# Nanobody substitutions against a Streptomyces SCP2 domain-containing protein

The target is an SCP2 domain-containing protein from an unclassified Streptomyces.

Target sequence: MRLLSEEWLAERLRLGSALPVVPGATAVVQHEVHGDAGPARYFDDIREGRLTDSRLGVHPTPHAVIRYQRSVELAMLCGEIDAVSGVISGRITVEGDLNRLLPLVSVLQTPAAIEVLRQLNAVTSD

Starting nanobody, numbered sequentially along its chain: QVQLVESGGGLVQAGGSLRLSCGASGTIDFVFQMGWYRQASGKQRELVASILSDGTTYYADSVKGRFTISRDNAKNTVYLQMNSLKPEDTAVYYCKASIVISGYLRTYWGQGTQVTVSS

Predicted structure:
């Protein structure tokens, strides 16, 4: 599956919809992924730690916006960088509602979420 | 309105030192993260160093051991001590801050300060 294609996002959603319930981890997160052909945009609708929707485009009322380069998406899939280290190093820029963002950190650090990335990496082509 | 003001740039000889500062002003609840980026002529802007509110730091490999980032939380100010400067450190240095106002995290950029290192 091509990175950031509709097919790729559909597989990502399927895997992420099966994550464990994490109470209070509810947010709409807008992604802006920059590359040579300009920005690719997609959003996640996360309810209680699970993806309930993920599609190409711009959500009208996101709780947060996350910006990074296409190479960072690939690095996260293969485990070279995680979301926390990406923010600390400045490779990932985050804006949004802090009360919505903080519980998402707990979701990202679960073994189940790490396994989603591993499975998605195995089917991702650049 | 939040404003970032950089200072401390200039012309220095190779092996010299400079200290950059960046102050955030306005109505601010707290500063989550501050950092320094640089852009050399004809190159992309790159991260140099960053520091979180809890003091956690990150450095680009090219500056480790030579540059030190620090912050004064009371003044919402970040500093970059640049030692053992090399001609390849020549760039415009930009301050970046991730700032919380009323529970909302936003990113702000300064207008930049020139650092020129002559051989």
């Amino acid at each position: 599956m091509r990175l950031l294609s509709e097919e790729w996002l559909a597989e990502r959603l399927r895997l992420g919809s099966a994550l464990p319930v994490v109470p209070g981890a509810t947010a709409v997160v807008q992604h802006e992924v920059h590359g040579d052909a300009g920005p690719a945009r997609y959003f996640d609708d996360i309810r209680e730690g699970r993806l309930t929707d993920s599609r190409l485009g711009v959500h009208p009322t996101p709780h947060a916006v996350i910006r990074y380069q296409r190479s960072v998406e690939l690095a996260m899939l293969c485990g070279e960088i995680d979301a926390v280290s990406g923010v600390i190093s400045g490779r990932i820029t985050v804006e949004g509602d802090l009360n919505r963002l903080l519980p998402l950190v707990s979701v990202l650090q679960t073994p189940a979420a790490i396994e989603v990335l591993r499975q998605l990496n195995a089917v991702t082509s650049d | 309105q939040v404003q970032l003001v950089e200072s401390g740039g200039g012309l220095v000889q190779a092996g010299g030192s400079l200290r950059l500062s960046c102050g955030a002003s306005g109505t601010i609840d707290f500063v989550f993260q501050m950092g320094w980026y640089r852009q050399a002529s004809g190159k992309q802007r790159e991260l140099v160093a960053s520091i979180l509110s809890d003091g956690t730091t990150y450095y680009a490999d090219s500056v480790k051991g030579r540059f030190t980032i620090s912050r004064d939380n009371a003044k919402n100010t970040v500093y970059l001590q640049m030692n053992s400067l090399k001609p390849e450190d020549t760039a415009v240095y930009y301050c970046k801050a991730s700032i919380v106002i009323s529970g909302y995290l936003r990113t702000y950029w300064g207008q930049g300060t020139q650092v020129t290192v002559s051989s």

All structures and binding outcomes here are computed rather than measured.

## p.Ile101Thr

Problem: Is p.Ile101Thr positive, negative or null for affinity?

Solution: Null, by prediction. Neither isoleucine nor the more polar threonine makes a steady target contact from this CDR3 position, which may explain the tolerance. The starting design remains the running best.

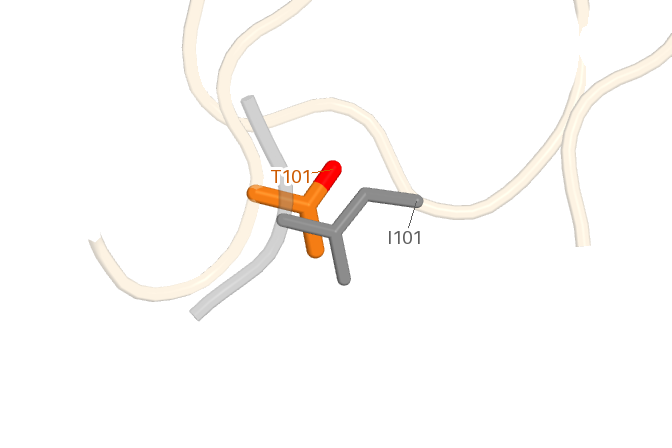
Binder substitution p.Ile101Thr, with the old side chain gray and the new one orange; target residues, blue in close-ups, are too distant to appear. These views use one predicted model apiece and draw its polar contacts as dashes; only those that persist from model to model count as bonds in the text.

## p.Thr107Ser

Problem: Does binding survive p.Thr107Ser intact?

Solution: Yes, predicted binding is about the same. Serine, a methyl group shorter, loses this CDR3 position's packing against target Thr93 but keeps its packing and backbone hydrogen bond with Glu95. The methyl seems dispensable, though the running best keeps threonine.

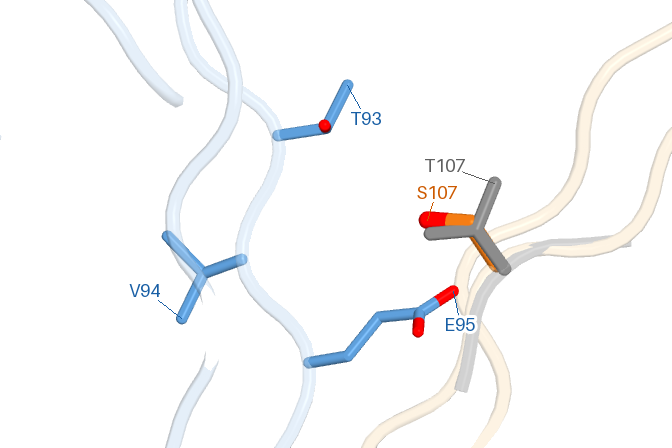
p.Thr107Ser beside target Thr93, Val94 and Glu95.

## p.Thr56Ser

Problem: What happens to binding with p.Thr56Ser?

Solution: It is predicted to be roughly unchanged. In CDR2, Thr56 only grazes target Ile88 and serine has no steady contact, so little appears to be lost. Threonine stays.

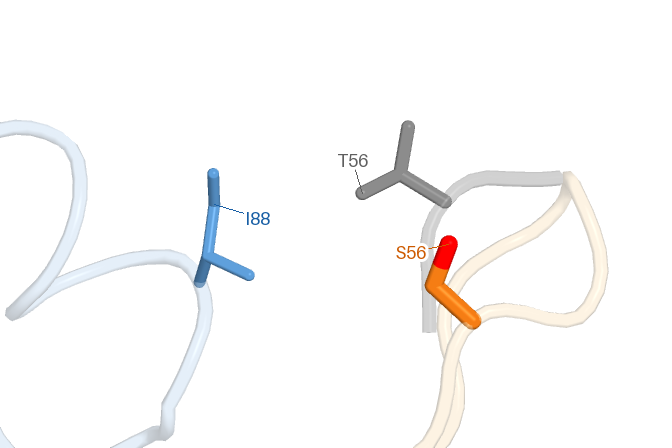
p.Thr56Ser beside target Ile88.

## p.Tyr104Asn and p.Leu105Asn

Problem: Which direction does binding move with p.Tyr104Asn and p.Leu105Asn?

Solution: Sharply downward in the prediction, and the candidate is dropped. In the running best's CDR3, Tyr104 lies against target Gly96 and Asp97, while Leu105 packs against target Val94 and shares a backbone hydrogen bond with Gly96. With two small, polar asparagines, the binder cannot be placed reliably. Lost packing is a plausible cause, but neither substitution is isolated.

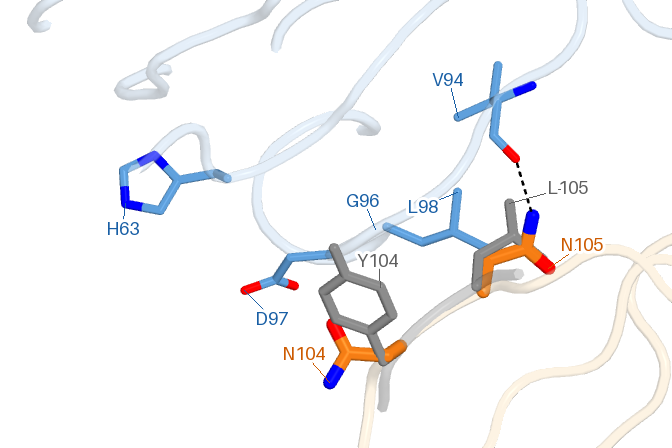
p.Tyr104Asn and p.Leu105Asn near target Val94, Gly96 and Asp97.

## p.Tyr58Leu and p.Tyr104His

Problem: Do p.Tyr58Leu and p.Tyr104His make this binder stickier?

Solution: No, it is predicted to be less sticky. Leu58 in CDR2 still meets target Ile88 and Ser89, and His104 still meets target Gly96 and Asp97. These unchanged partners do not explain the decline. Both tyrosines stay.

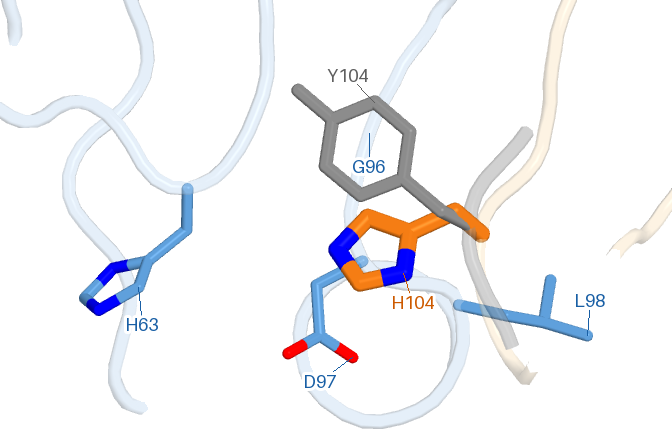
p.Tyr104His near target His63, Gly96, Asp97 and Leu98.

## p.Ser53Tyr

Problem: How does p.Ser53Tyr rate for affinity: positive, negative or null?

Solution: Positive, as modelled, and this candidate becomes the running best. Neither serine nor the much larger tyrosine touches the target steadily from this CDR2 position, so direct contacts leave the gain unexplained.

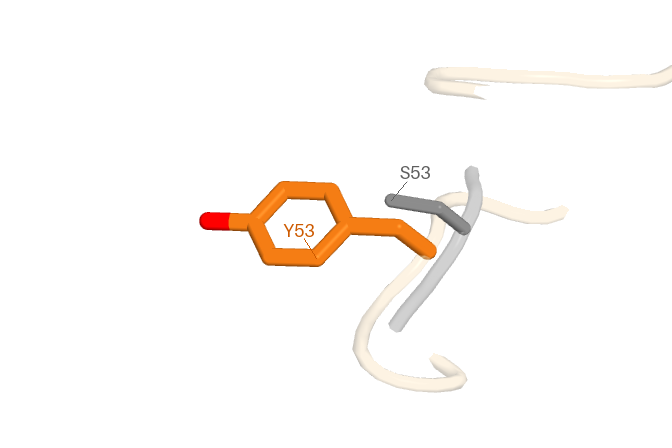
p.Ser53Tyr, with no target residue near enough to draw.

## p.Leu52Arg

Problem: Does binding survive p.Leu52Arg intact?

Solution: No, it is predicted to weaken greatly. Leu52 in CDR2 rests against target Ile88, whereas the arginine candidate has no dependable binding arrangement. A long, charged side chain probably suits this hydrophobic spot poorly. Leucine stays.

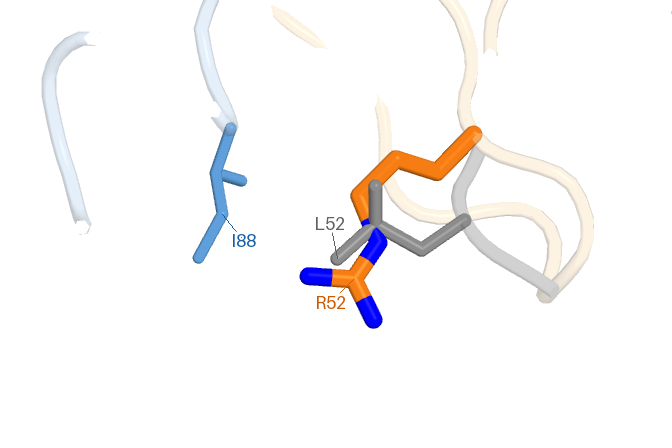
p.Leu52Arg beside target Ile88.

## p.Thr107Asp

Problem: What happens to binding if we go with p.Thr107Asp?

Solution: Predicted binding improves, and Asp107 joins Tyr53 in the running best. Threonine packs against target Thr93 and Glu95 and hydrogen-bonds to Glu95 through its backbone; aspartate only brushes target Thr93 and Val94. Meanwhile, binder Tyr104 gains packing and a hydrogen bond with target Glu95, and binder Tyr58 regains packing against target Ile88. The benefit may be indirect, with the acidic side chain avoiding Glu95 as other contacts settle.

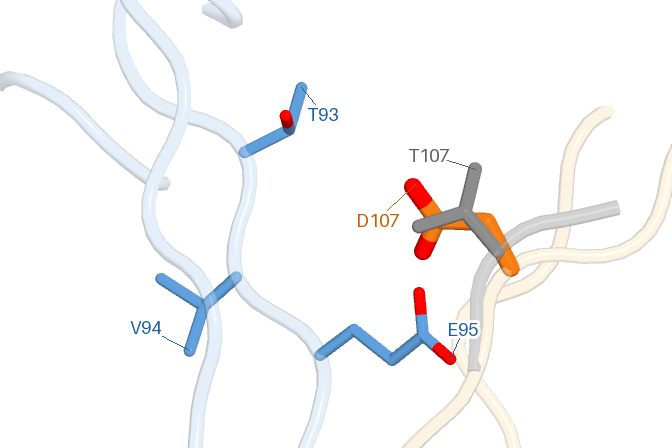
p.Thr107Asp beside target Thr93, Val94 and Glu95.

## p.Phe32Leu and p.Gln33Leu

Problem: Which way does binding move with p.Phe32Leu and p.Gln33Leu?

Solution: Upward, by prediction, and both CDR1 substitutions enter the running best. Position 32 loses a faint contact with target Val87. Position 33 trades a hydrogen bond to the backbone of target Ile88 for packing against Val87 and Ile88, and binder Leu105 regains packing against target Val94. Leu33 plausibly suits its hydrophobic neighbours, though the credit belongs to the pair.

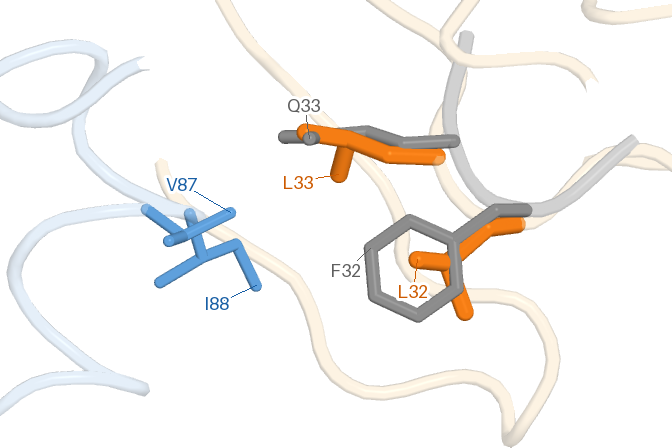
p.Phe32Leu and p.Gln33Leu near target Val87 and Ile88.

## p.Tyr104Ser

Problem: Does p.Tyr104Ser make the binder stickier to the target?

Solution: No, it is modelled as less sticky, so tyrosine stays. Tyr104 hydrogen-bonds to target Glu95 and packs against Glu95 and Gly96, while serine scarcely reaches Gly96. Binder Arg106 also loses its salt bridge to Glu95. Binder Asp107 gains a backbone hydrogen bond to that glutamate but brings a like charge close. The ring may therefore support neighbouring contacts as well as its own.

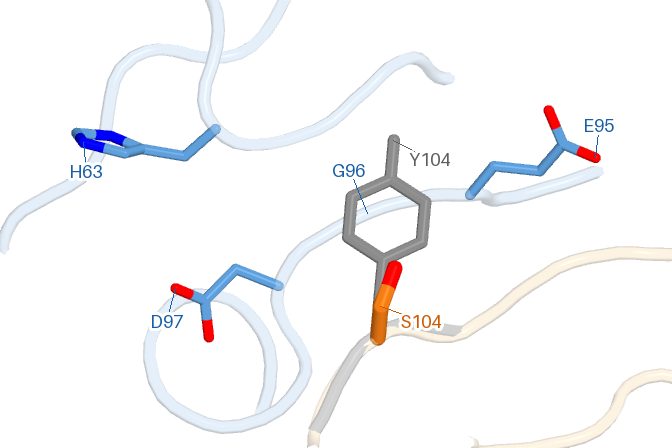
p.Tyr104Ser near target His63, Glu95, Gly96 and Asp97.

## p.Thr56Phe and p.Leu105Thr

Problem: Are p.Thr56Phe and p.Leu105Thr together positive, negative or null for affinity?

Solution: Strongly negative, as computed, and neither is kept. Position 56 packs against target Ile88 with either residue. Thr105 keeps the backbone hydrogen bond with target Gly96, but its packing shifts from Val94 to Glu95. Binder Phe30 loses its packing against target Leu98, and binder Tyr104 its hydrogen bond to Glu95. Losing leucine's hydrophobic contact may matter, although the bulky phenylalanine could contribute.

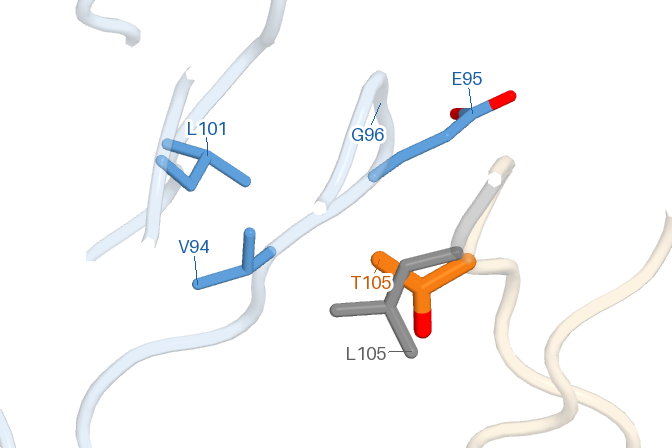
p.Leu105Thr near target Val94, Glu95, Gly96 and Leu101.

## p.Phe30Tyr

Problem: Does binding come through p.Phe30Tyr intact?

Solution: Yes, it is expected to stay about the same. Phe30 in CDR1 packs against target Leu98, while tyrosine, with its added hydroxyl, only skims it. Close packing here seems not to be essential. The running best retains phenylalanine.

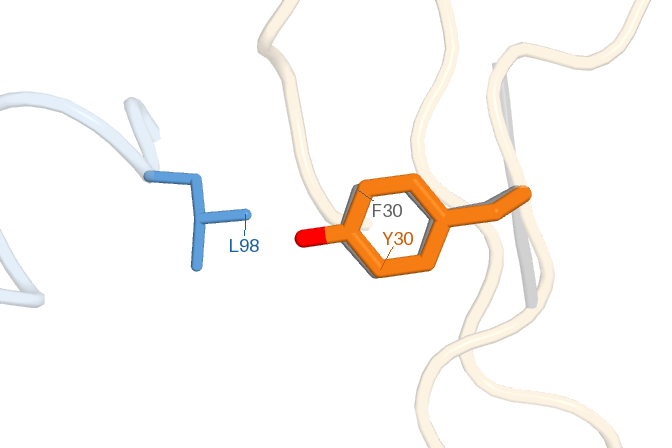
p.Phe30Tyr beside target Leu98.

## p.Thr57Pro

Problem: What does p.Thr57Pro do to binding?

Solution: Nothing much, by prediction. Both residues make only glancing contact with target Ile88, and CDR2 apparently accommodates proline's restricted backbone here. Threonine stays.

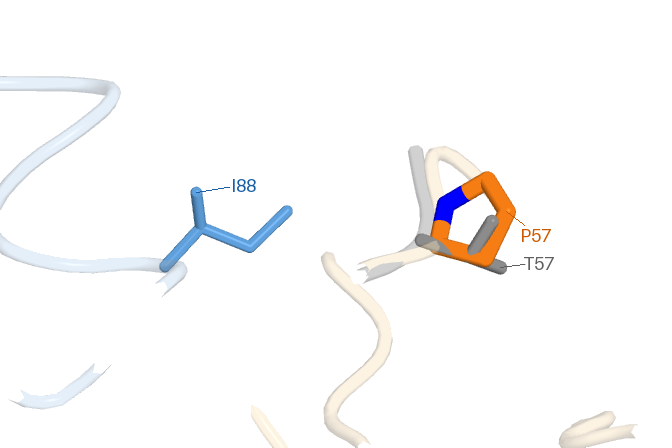
p.Thr57Pro beside target Ile88.

## p.Leu52Ile and p.Tyr104Lys

Problem: Which direction does binding move with p.Leu52Ile and p.Tyr104Lys?

Solution: Steeply downward, as modelled, and the candidate is set aside. Ile52 preserves packing against target Ile88. Lys104 lies against target Asp97, giving up tyrosine's contacts with Glu95 and Gly96. Binder Leu105 loses its packing against target Val94, and binder Arg106 its salt bridge. Binder Asp107 again gains a backbone hydrogen bond to target Glu95 while bringing like charges together. Disruption of CDR3 is a likely cause, though neither substitution is tested alone.

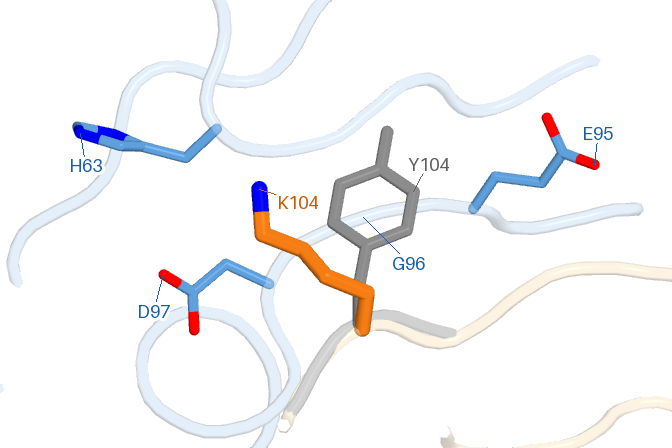
p.Tyr104Lys near target His63, Glu95, Gly96 and Asp97.

## p.Leu105Lys

Problem: Does p.Leu105Lys make this binder stickier?

Solution: No, it is predicted to be far less sticky, so leucine stays. Lysine keeps the backbone hydrogen bond with target Gly96 but replaces packing against Val94 with a hydrogen bond to its backbone. Target Glu95 loses its interactions with binder Tyr104 and Arg106 and sits near the like-charged Asp107. As the asparagine and threonine candidates also suggest, a polar side chain seems a poor replacement for leucine here.

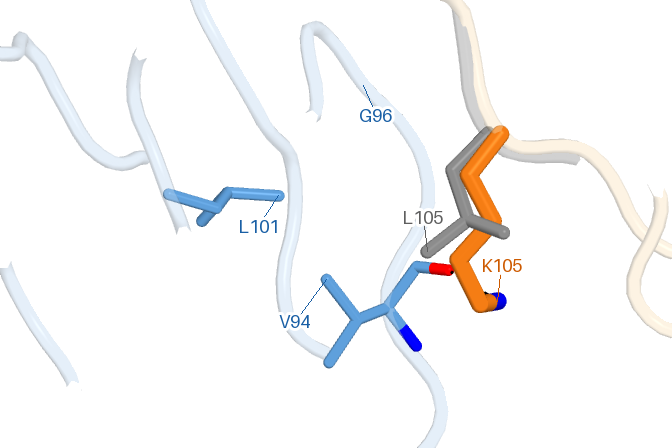
p.Leu105Lys near target Val94, Gly96 and Leu101.

## p.Tyr58Lys and p.Arg106Ser

Problem: How do p.Tyr58Lys and p.Arg106Ser rate for affinity: positive, negative or null?

Solution: Strongly negative in the prediction, and neither is kept. Lys58 retains tyrosine's packing against target Ile88 but not Ser89. In CDR3, the short, neutral Ser106 hardly touches target Glu95, where arginine forms a salt bridge. Either loss, or both, could account for the drop.

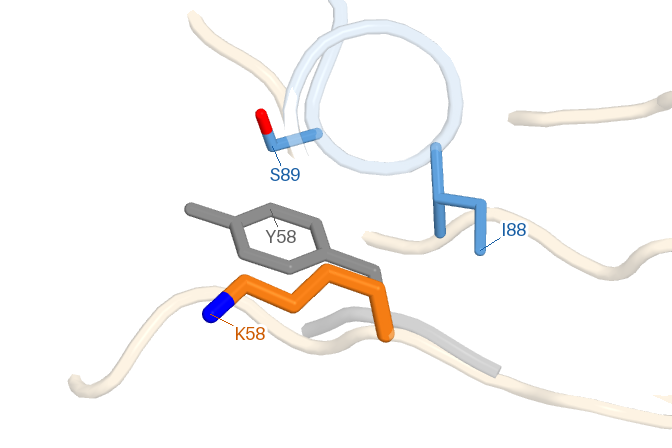
p.Tyr58Lys beside target Ile88 and Ser89.

## What this target wants from a binder

The overall best design carries p.Phe32Leu, p.Gln33Leu, p.Ser53Tyr and p.Thr107Asp. It is predicted to bind far better than the starting nanobody, with a confidently modelled interface.

Final sequence: QVQLVESGGGLVQAGGSLRLSCGASGTIDFVLLMGWYRQASGKQRELVASILYDGTTYYADSVKGRFTISRDNAKNTVYLQMNSLKPEDTAVYYCKASIVISGYLRDYWGQGTQVTVSS

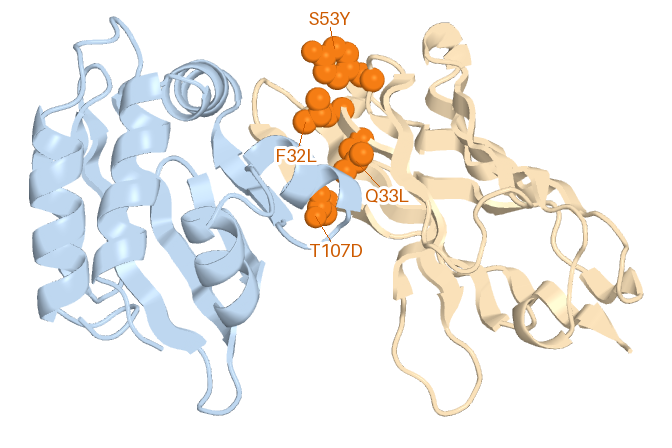
The whole final complex, with the target pale blue, the binder pale orange and side chains that differ from the start as orange spheres.

The predictions favor hydrophobic cover around target Val87, Ile88 and Ser89. Binder Leu33, Leu52 and the aromatic Tyr58 supply it, with further packing from Leu47 and Thr56 and a hydrogen bond from Ser50 to the target backbone.

From target Val94 to Leu98, they favor a CDR3 that pairs backbone to backbone through Gly103 and Leu105. The preferred side chains are a hydrophobic Leu105 against target Val94, an aromatic, hydrogen-bonding Tyr104 at target Glu95, and probably a positive Arg106 opposite that glutamate. Binder Phe30 and Val100 cover target Leu98. Binder Tyr53 and Asp107 are favored despite little or no direct contact.

The predictions argue against arginine at binder position 52, polar or charged residues at 105, and replacing Tyr104. Replacing Tyr58 or Arg106 also looks risky, although that evidence comes only from paired substitutions.